Biochemist: The target is a DUF494 family protein from Deferribacterales, possibly just one domain of it: MEKFVIALNLVIDYIDSSDKVSEKDLADYLQSTGFEDNEIRQVLAVLDMNSFAPFAGYRYFSRKERNIFTDESMNYLQKLHITGVMDMVSLETVIESLLDTDNYRIGVEQVKNHVLFCLMEKKSLFAESAGDYEEYDH

The starting design is a 92-residue minibinder: GSRRRTLIIYINPPEEFAELLEEKKDEIEEAAEAIFSEYGGDPEKFLEALKENGNIVELEDLPEERIEAIIEVLALLLEESENISFYVRVVD

The predicted pose of the binder on its target:
Amino acid sequence: MEKFVIALNLVIDYIDSSDKVSEKDLADYLQSTGFEDNEIRQVLAVLDMNSFAPFAGYRYFSRKERNIFTDESMNYLQKLHITGVMDMVSLETVIESLLDTDNYRIGVEQVKNHVLFCLMEKKSLFAESAGDYEEYDH
Amino acid sequence: GSRRRTLIIYINPPEEFAELLEEKKDEIEEAAEAIFSEYGGDPEKFLEALKENGNIVELEDLPEERIEAIIEVLALLLEESENISFYVRVVD
């Protein structure tokens, strides 16, 4: 669990700072920082980038959203979608959740923290679906 | 010839967008016609179709220059409303 959270944070920051963000680029990056193949596969499975990367679009933010999100946070949100890390439905859910907070200005670090939380929740649901879930005799 | 593609537009909220498009139609005649063309120029039919299709409009078989013009108009409409957002995707 701790290694997984560390890897997710590295990925979240890598997406922000890098020009090249493919599944291979993320795998290579995590490998270079010392993660094992199984750990990398767990992270990439949660991201599921292969499902929608060729069909990424562009999101135009409303005036209300532009008044709340900084330019940096909007660019990051857009990049999550363009890179295939987040599909349109997931992106809209993240934006809606952030807008529901009491924050009057949302910076990129707040977005990254929320994205981490969303990916951690996805990991829990994925583990239950992927058969890591043990059945008990009753 | 010109490459023809599909423009996919997700619009939120659909009611406010339909009202704004109708209000501004004289200023954006060509773009409004492009958006409304399959709905007979009727904003109520457009709104109903949006709601039935999950706030998505698909405009098929468009030349690149028309797609660009529509996107430019949508971007301008963002400045006329507080709450409207949209998502644009172009596919073959």

How does it sit?

Structural biologist: Every structure and binding effect here is computed, not measured. The binder's third strand pairs with a target strand, Phe86 and Val88 making backbone hydrogen bonds to the target's Tyr60 and Tyr58. The binder's fourth helix also rests on Tyr60, and it and the following loop reach the target's Arg63, Lys64 and Arg66.

Biochemist: The first trial swaps Ile84Leu, in a binder loop that grazes the target's Phe61 and Ser62. Better, worse or the same?

Structural biologist: Predicted better, so it becomes the working design. Leu84 only brushes Ser62, while the binder's Ser85 now packs there. Perhaps leucine, branching farther from the backbone, lets the loop settle.

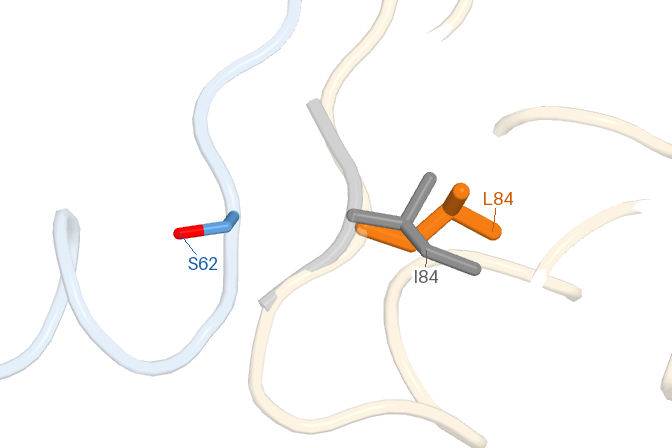
Ile84Leu beside Ser62, with the old side chain gray, the new one orange and target residues blue. These views use one predicted model apiece and draw its polar contacts as dashes; the text follows the consensus of the predictions, so the two can differ.

Biochemist: Leu78Gln + Ser85Thr changes a helix residue lying on the target's Tyr60 and a strand residue against its Ser62. Does that weaken binding?

Structural biologist: Yes, in the prediction. Gln78 hydrogen-bonds to the backbone of Tyr60 and Phe61, and Thr85 adds packing on the target's Arg59. Losing leucine's nonpolar cover on Tyr60 may outweigh both, though the swaps aren't separated.

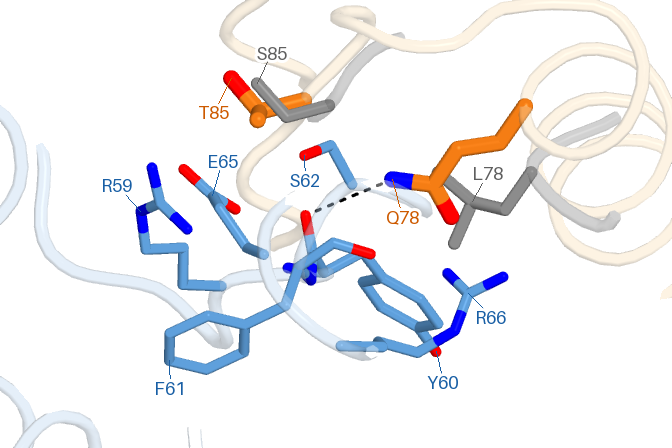
Leu78Gln + Ser85Thr with the target's Arg59, Tyr60, Phe61 and Ser62.

Biochemist: Take Tyr10Leu + Tyr87Leu. Both strand tyrosines touch the target's Met88, and Tyr87 also packs along Gly57 to Arg59 and hydrogen-bonds to Gly57 and His81. True or false: binding stays about equal?

Structural biologist: False; it is predicted to be far worse. No reliable pose emerges. Leucines probably cannot replace the broad rings, but either swap could be responsible.

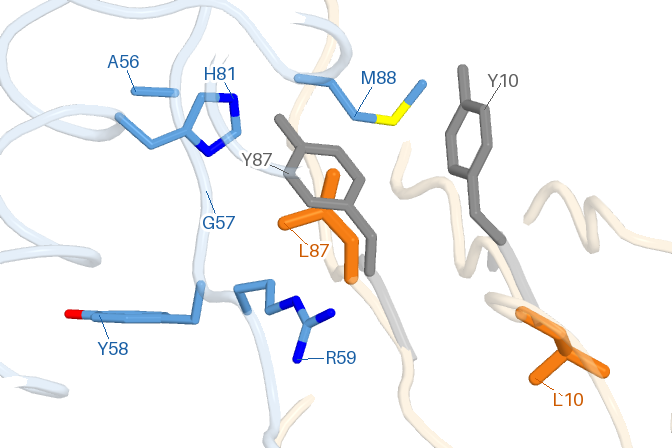
Tyr10Leu + Tyr87Leu with the target's Gly57, Arg59, His81 and Met88.

Biochemist: Where does Leu84Lys land, replacing the loop leucine that skims the target's Ser62?

Structural biologist: Below the working design, as modelled. Lys84 finds no steady partner, the pose shifts, and the binder's Glu82 loses hold of the target's Lys64. A positive charge may be unwelcome near this basic stretch.

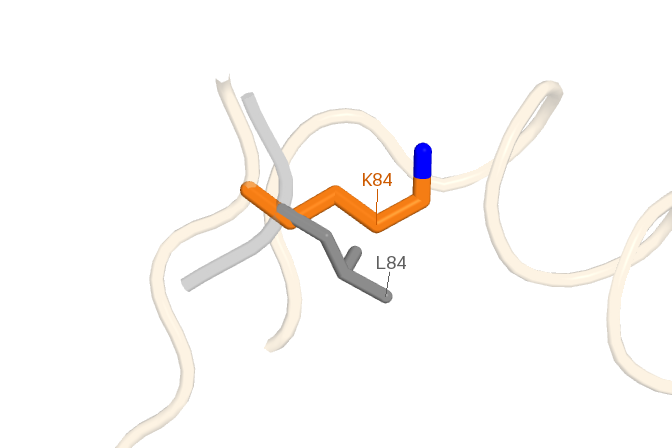
Leu84Lys, with the old binder overlaid on the new pose and no target residue near enough to draw.

Biochemist: Rate Glu79Leu + Tyr87Arg for affinity. Glu79, on the helix, has a backbone hydrogen bond to the target's Arg63 and a salt bridge to Arg66; Tyr87 lies against Arg59, His81 and Met88.

Structural biologist: Strongly negative, by prediction. The binder has no dependable placement. Removing the acid and putting arginine beside Arg59 could each hurt.

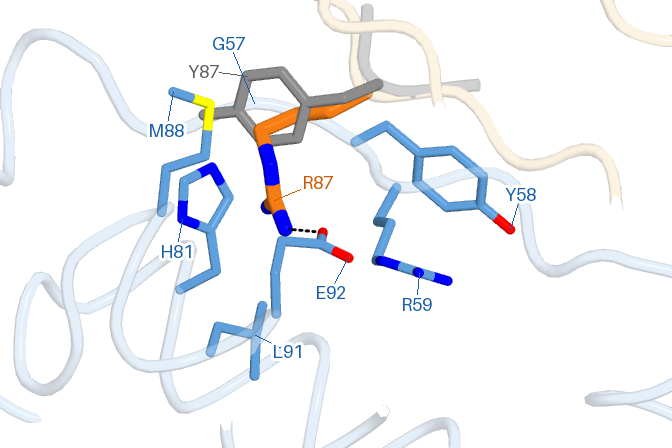
Tyr87Arg with the target's Arg59, His81, Met88 and Glu92.

Biochemist: In Tyr39Phe + Ser85Thr, Tyr39 sits in the second helix without steady target contact, and Ser85 touches the target's Ser62. Better, worse or unchanged?

Structural biologist: Computed to be better, and both swaps carry forward. Phe39 stays off the interface, while Thr85 packs on Arg59 and Ser62. The binder's Tyr87 trades its hydrogen bond with His81 for one with the target's Glu92. Threonine suits strands and adds a methyl group, which may help, but neither swap is tested alone.

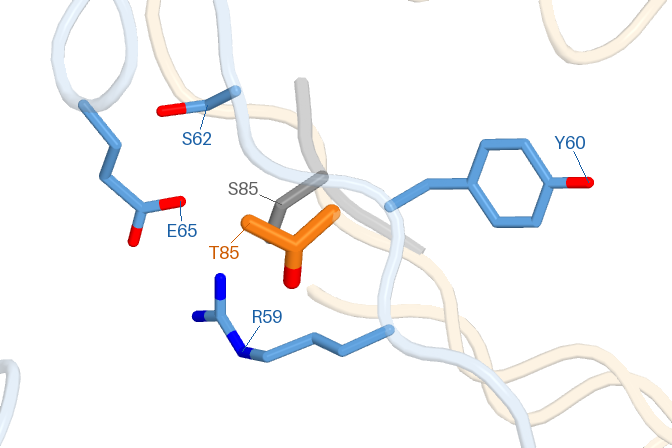
Ser85Thr with the target's Arg59, Tyr60, Ser62 and Glu65.

Biochemist: Tyr87 now bonds to the target's Glu92 and packs on Ala56, Arg59, His81, Met88 and Leu91. Does Tyr87Phe make a weaker binder?

Structural biologist: Yes, a weaker one is expected. The ring still meets Arg59, His81 and Met88, but no longer Leu91 or Glu92. The hydroxyl probably anchors it across the site.

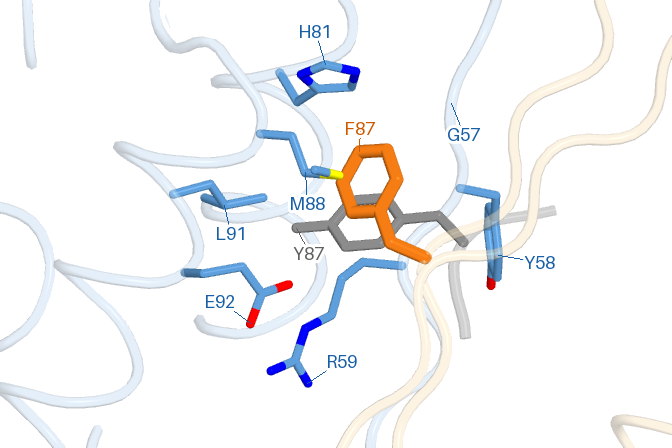
Tyr87Phe with the target's Arg59, His81, Met88, Leu91 and Glu92.

Biochemist: With Leu78Val + Glu82Leu, Leu78 covers the target's Tyr60, while Glu82, in the loop, hydrogen-bonds through backbone to Ser62 and Lys64 and packs on Lys64. About equal binding, true or false?

Structural biologist: False; the modelled binding is much worse. Leu82 keeps those contacts, but Val78 packs on Ser62 instead of Tyr60. Uncovering that ring, or losing negative charge near Lys64, could explain it.

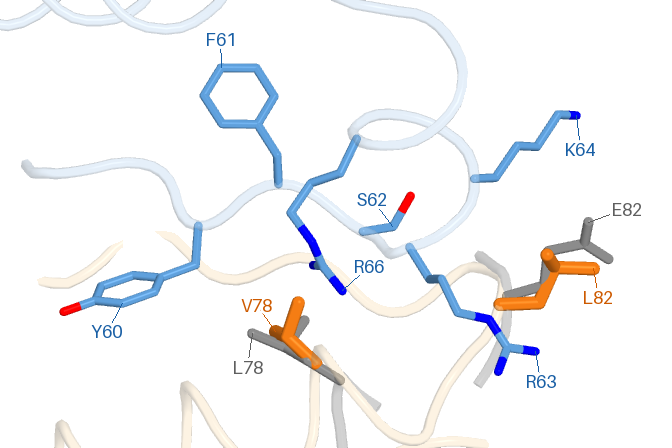
Leu78Val + Glu82Leu with the target's Tyr60, Ser62, Arg63 and Lys64.

Biochemist: Where does Ile71Asn + Glu79Ile fall? On the fourth helix, Ile71 just reaches the target's Tyr60, and Glu79 engages Arg63 and Arg66.

Structural biologist: Far below the working design, in the prediction. Asn71 gains a hydrogen bond to Tyr60, and Ile79 keeps the backbone bond but cannot form the salt bridge. That loss is a plausible cause, though asparagine may also unsettle the helix.

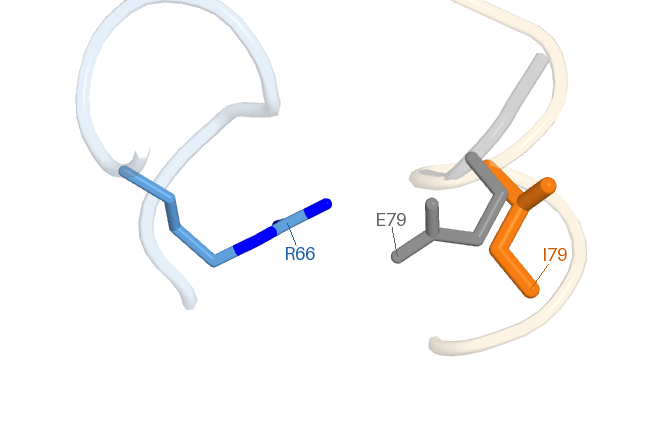
Glu79Ile with the target's Arg66.

Biochemist: Rate Asp92Asn, at the binder's C-terminus, which has no lasting target contact.

Structural biologist: Most likely positive for predicted affinity, so it joins the working design. Asn92 makes no steady contact either. The swap removes a negative charge, but the contacts don't explain the gain.

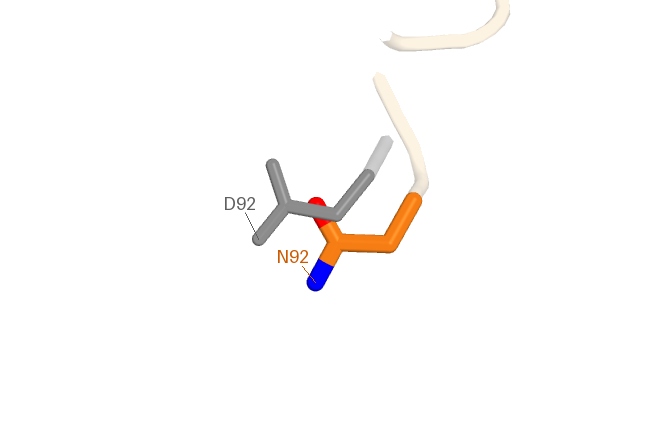
Asp92Asn, with no target residue close enough to show.

Biochemist: Glu79Asp + Asn83Asp shortens the acid paired with the target's Arg66 and changes a loop residue grazing Ser62 and Lys64. Better, worse or the same?

Structural biologist: Predicted far worse. Asp79 forms salt bridges with both Arg63 and Arg66, but Asp83 has no steady contact. The binder's Glu82 loses its backbone bond to Lys64, and Thr85 its packing. Either swap may pull the loop out of position.

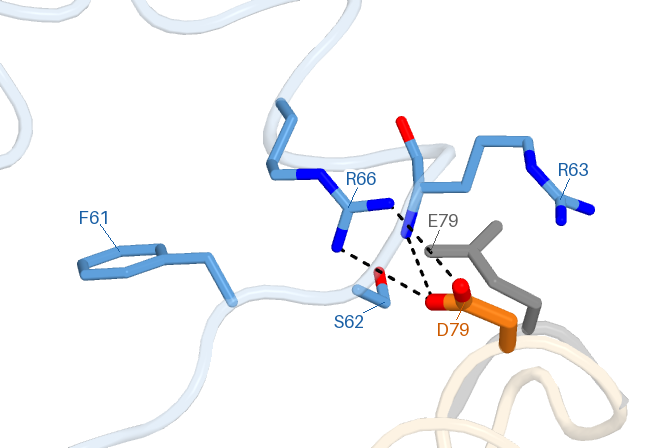
Glu79Asp with the target's Ser62, Arg63 and Arg66, the old binder overlaid on the new pose.

Biochemist: Leu84 lightly touches the target's Phe61 and Ser62. Is binding weaker with Leu84Val?

Structural biologist: Much weaker, as computed. Val84 still grazes Ser62, but the binder's Tyr87 leaves the target's Ala56 and Gly57. Valine, like the original isoleucine, branches next to the backbone and is smaller too, so loop shape may be what matters.

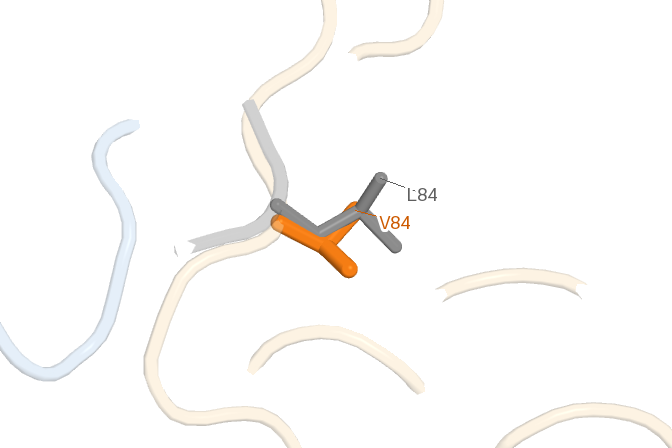
Leu84Val, with no target residue within drawing range.

Biochemist: Tyr87Glu replaces the ring spanning the target's Ala56, Arg59, His81, Met88, Leu91 and Glu92. True or false: the two bind about equally?

Structural biologist: False; the variant is predicted to bind far worse. Glu87 hydrogen-bonds to Gly57 and His81 but misses Met88, Leu91 and Glu92, and the binder's Arg89 loses its bond to the target's Phe55. An acid probably suits neither the nonpolar patch nor the nearby glutamate.

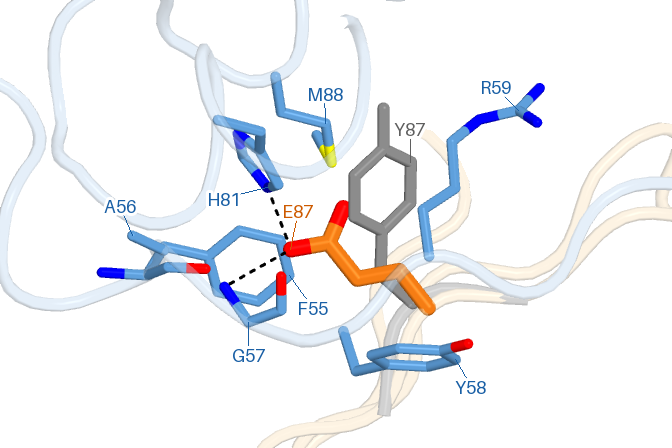
Tyr87Glu with the target's Gly57, Arg59, His81 and Met88.

Biochemist: Where does Tyr87Trp land, replacing that same tyrosine and its bond to the target's Glu92?

Structural biologist: Below the working design, as modelled. Trp87 keeps most of the packing and a hydrogen bond to Glu92, yet Arg89 again loses its bond to Phe55. The larger ring may nudge the binder's strand.

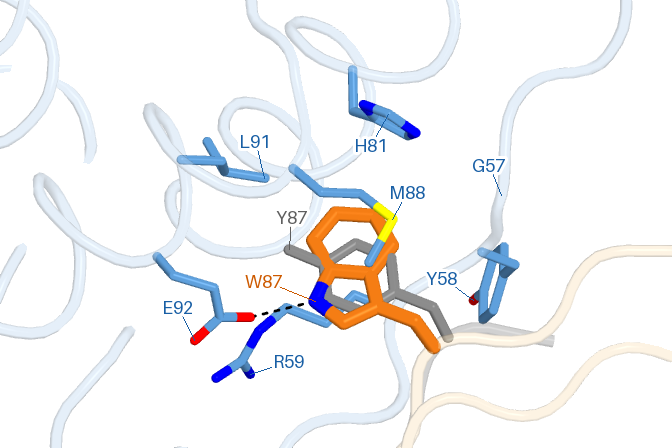
Tyr87Trp with the target's Arg59, His81, Met88, Leu91 and Glu92.

Biochemist: Rate Glu80Lys, at a helix position that only brushes the target's Arg63.

Structural biologist: Probably negative for predicted affinity. The contact stays faint, so the likely cause is longer-range repulsion between lysine and arginine.

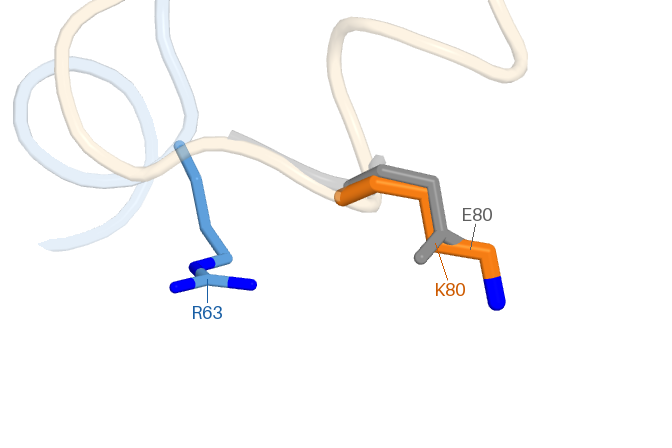
Glu80Lys with the target's Arg63.

Biochemist: Ser81Asn changes a loop residue that also skims the target's Arg63. Better, worse or no different?

Structural biologist: Far worse, by prediction. Asn81 has no steady contact, the binder's Glu79 and Glu82 lose backbone bonds to Arg63 and Lys64, and Thr85 leaves Arg59. The turn may need serine's small size.

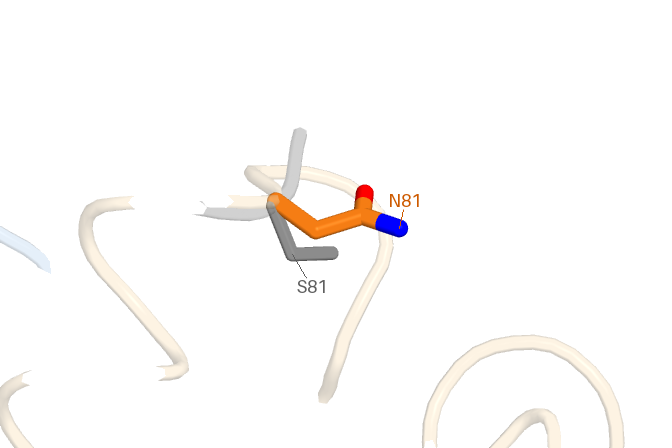
Ser81Asn, with the old binder superposed on the new pose and no target residue near enough to draw.

Biochemist: Which design is best overall?

Structural biologist: Tyr39Phe + Ile84Leu + Ser85Thr + Asp92Asn, predicted to bind far better than the start, with a confidently modelled interface: GSRRRTLIIYINPPEEFAELLEEKKDEIEEAAEAIFSEFGGDPEKFLEALKENGNIVELEDLPEERIEAIIEVLALLLEESENLTFYVRVVN

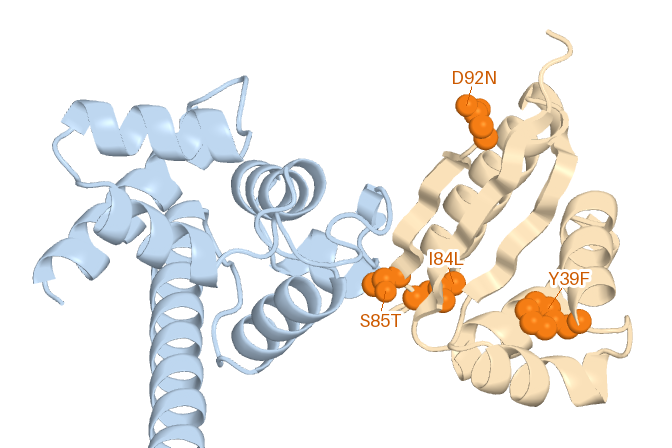
The final complex, target pale blue and binder pale orange, with changed side chains as orange spheres.

Biochemist: So what does this target want?

Structural biologist: The predictions favor a strand pairing through Phe86 and Val88, with Thr85 and Arg89 alongside. Binder position 87 prefers tyrosine, its ring against the target's Arg59, His81, Met88 and Leu91 and its hydroxyl at Glu92; phenylalanine, tryptophan and especially glutamate fall short.

They also favor keeping Leu78 on the target's Tyr60, Tyr10 on Met88, Glu79 at Arg66 and Glu82 by Lys64, though these change only in paired swaps. The loop does best with serine at 81 and leucine at 84, despite their slight contacts. Avoid lysine at 80 or 84, and be wary of new polar bonds that come at the expense of packing or backbone pairing.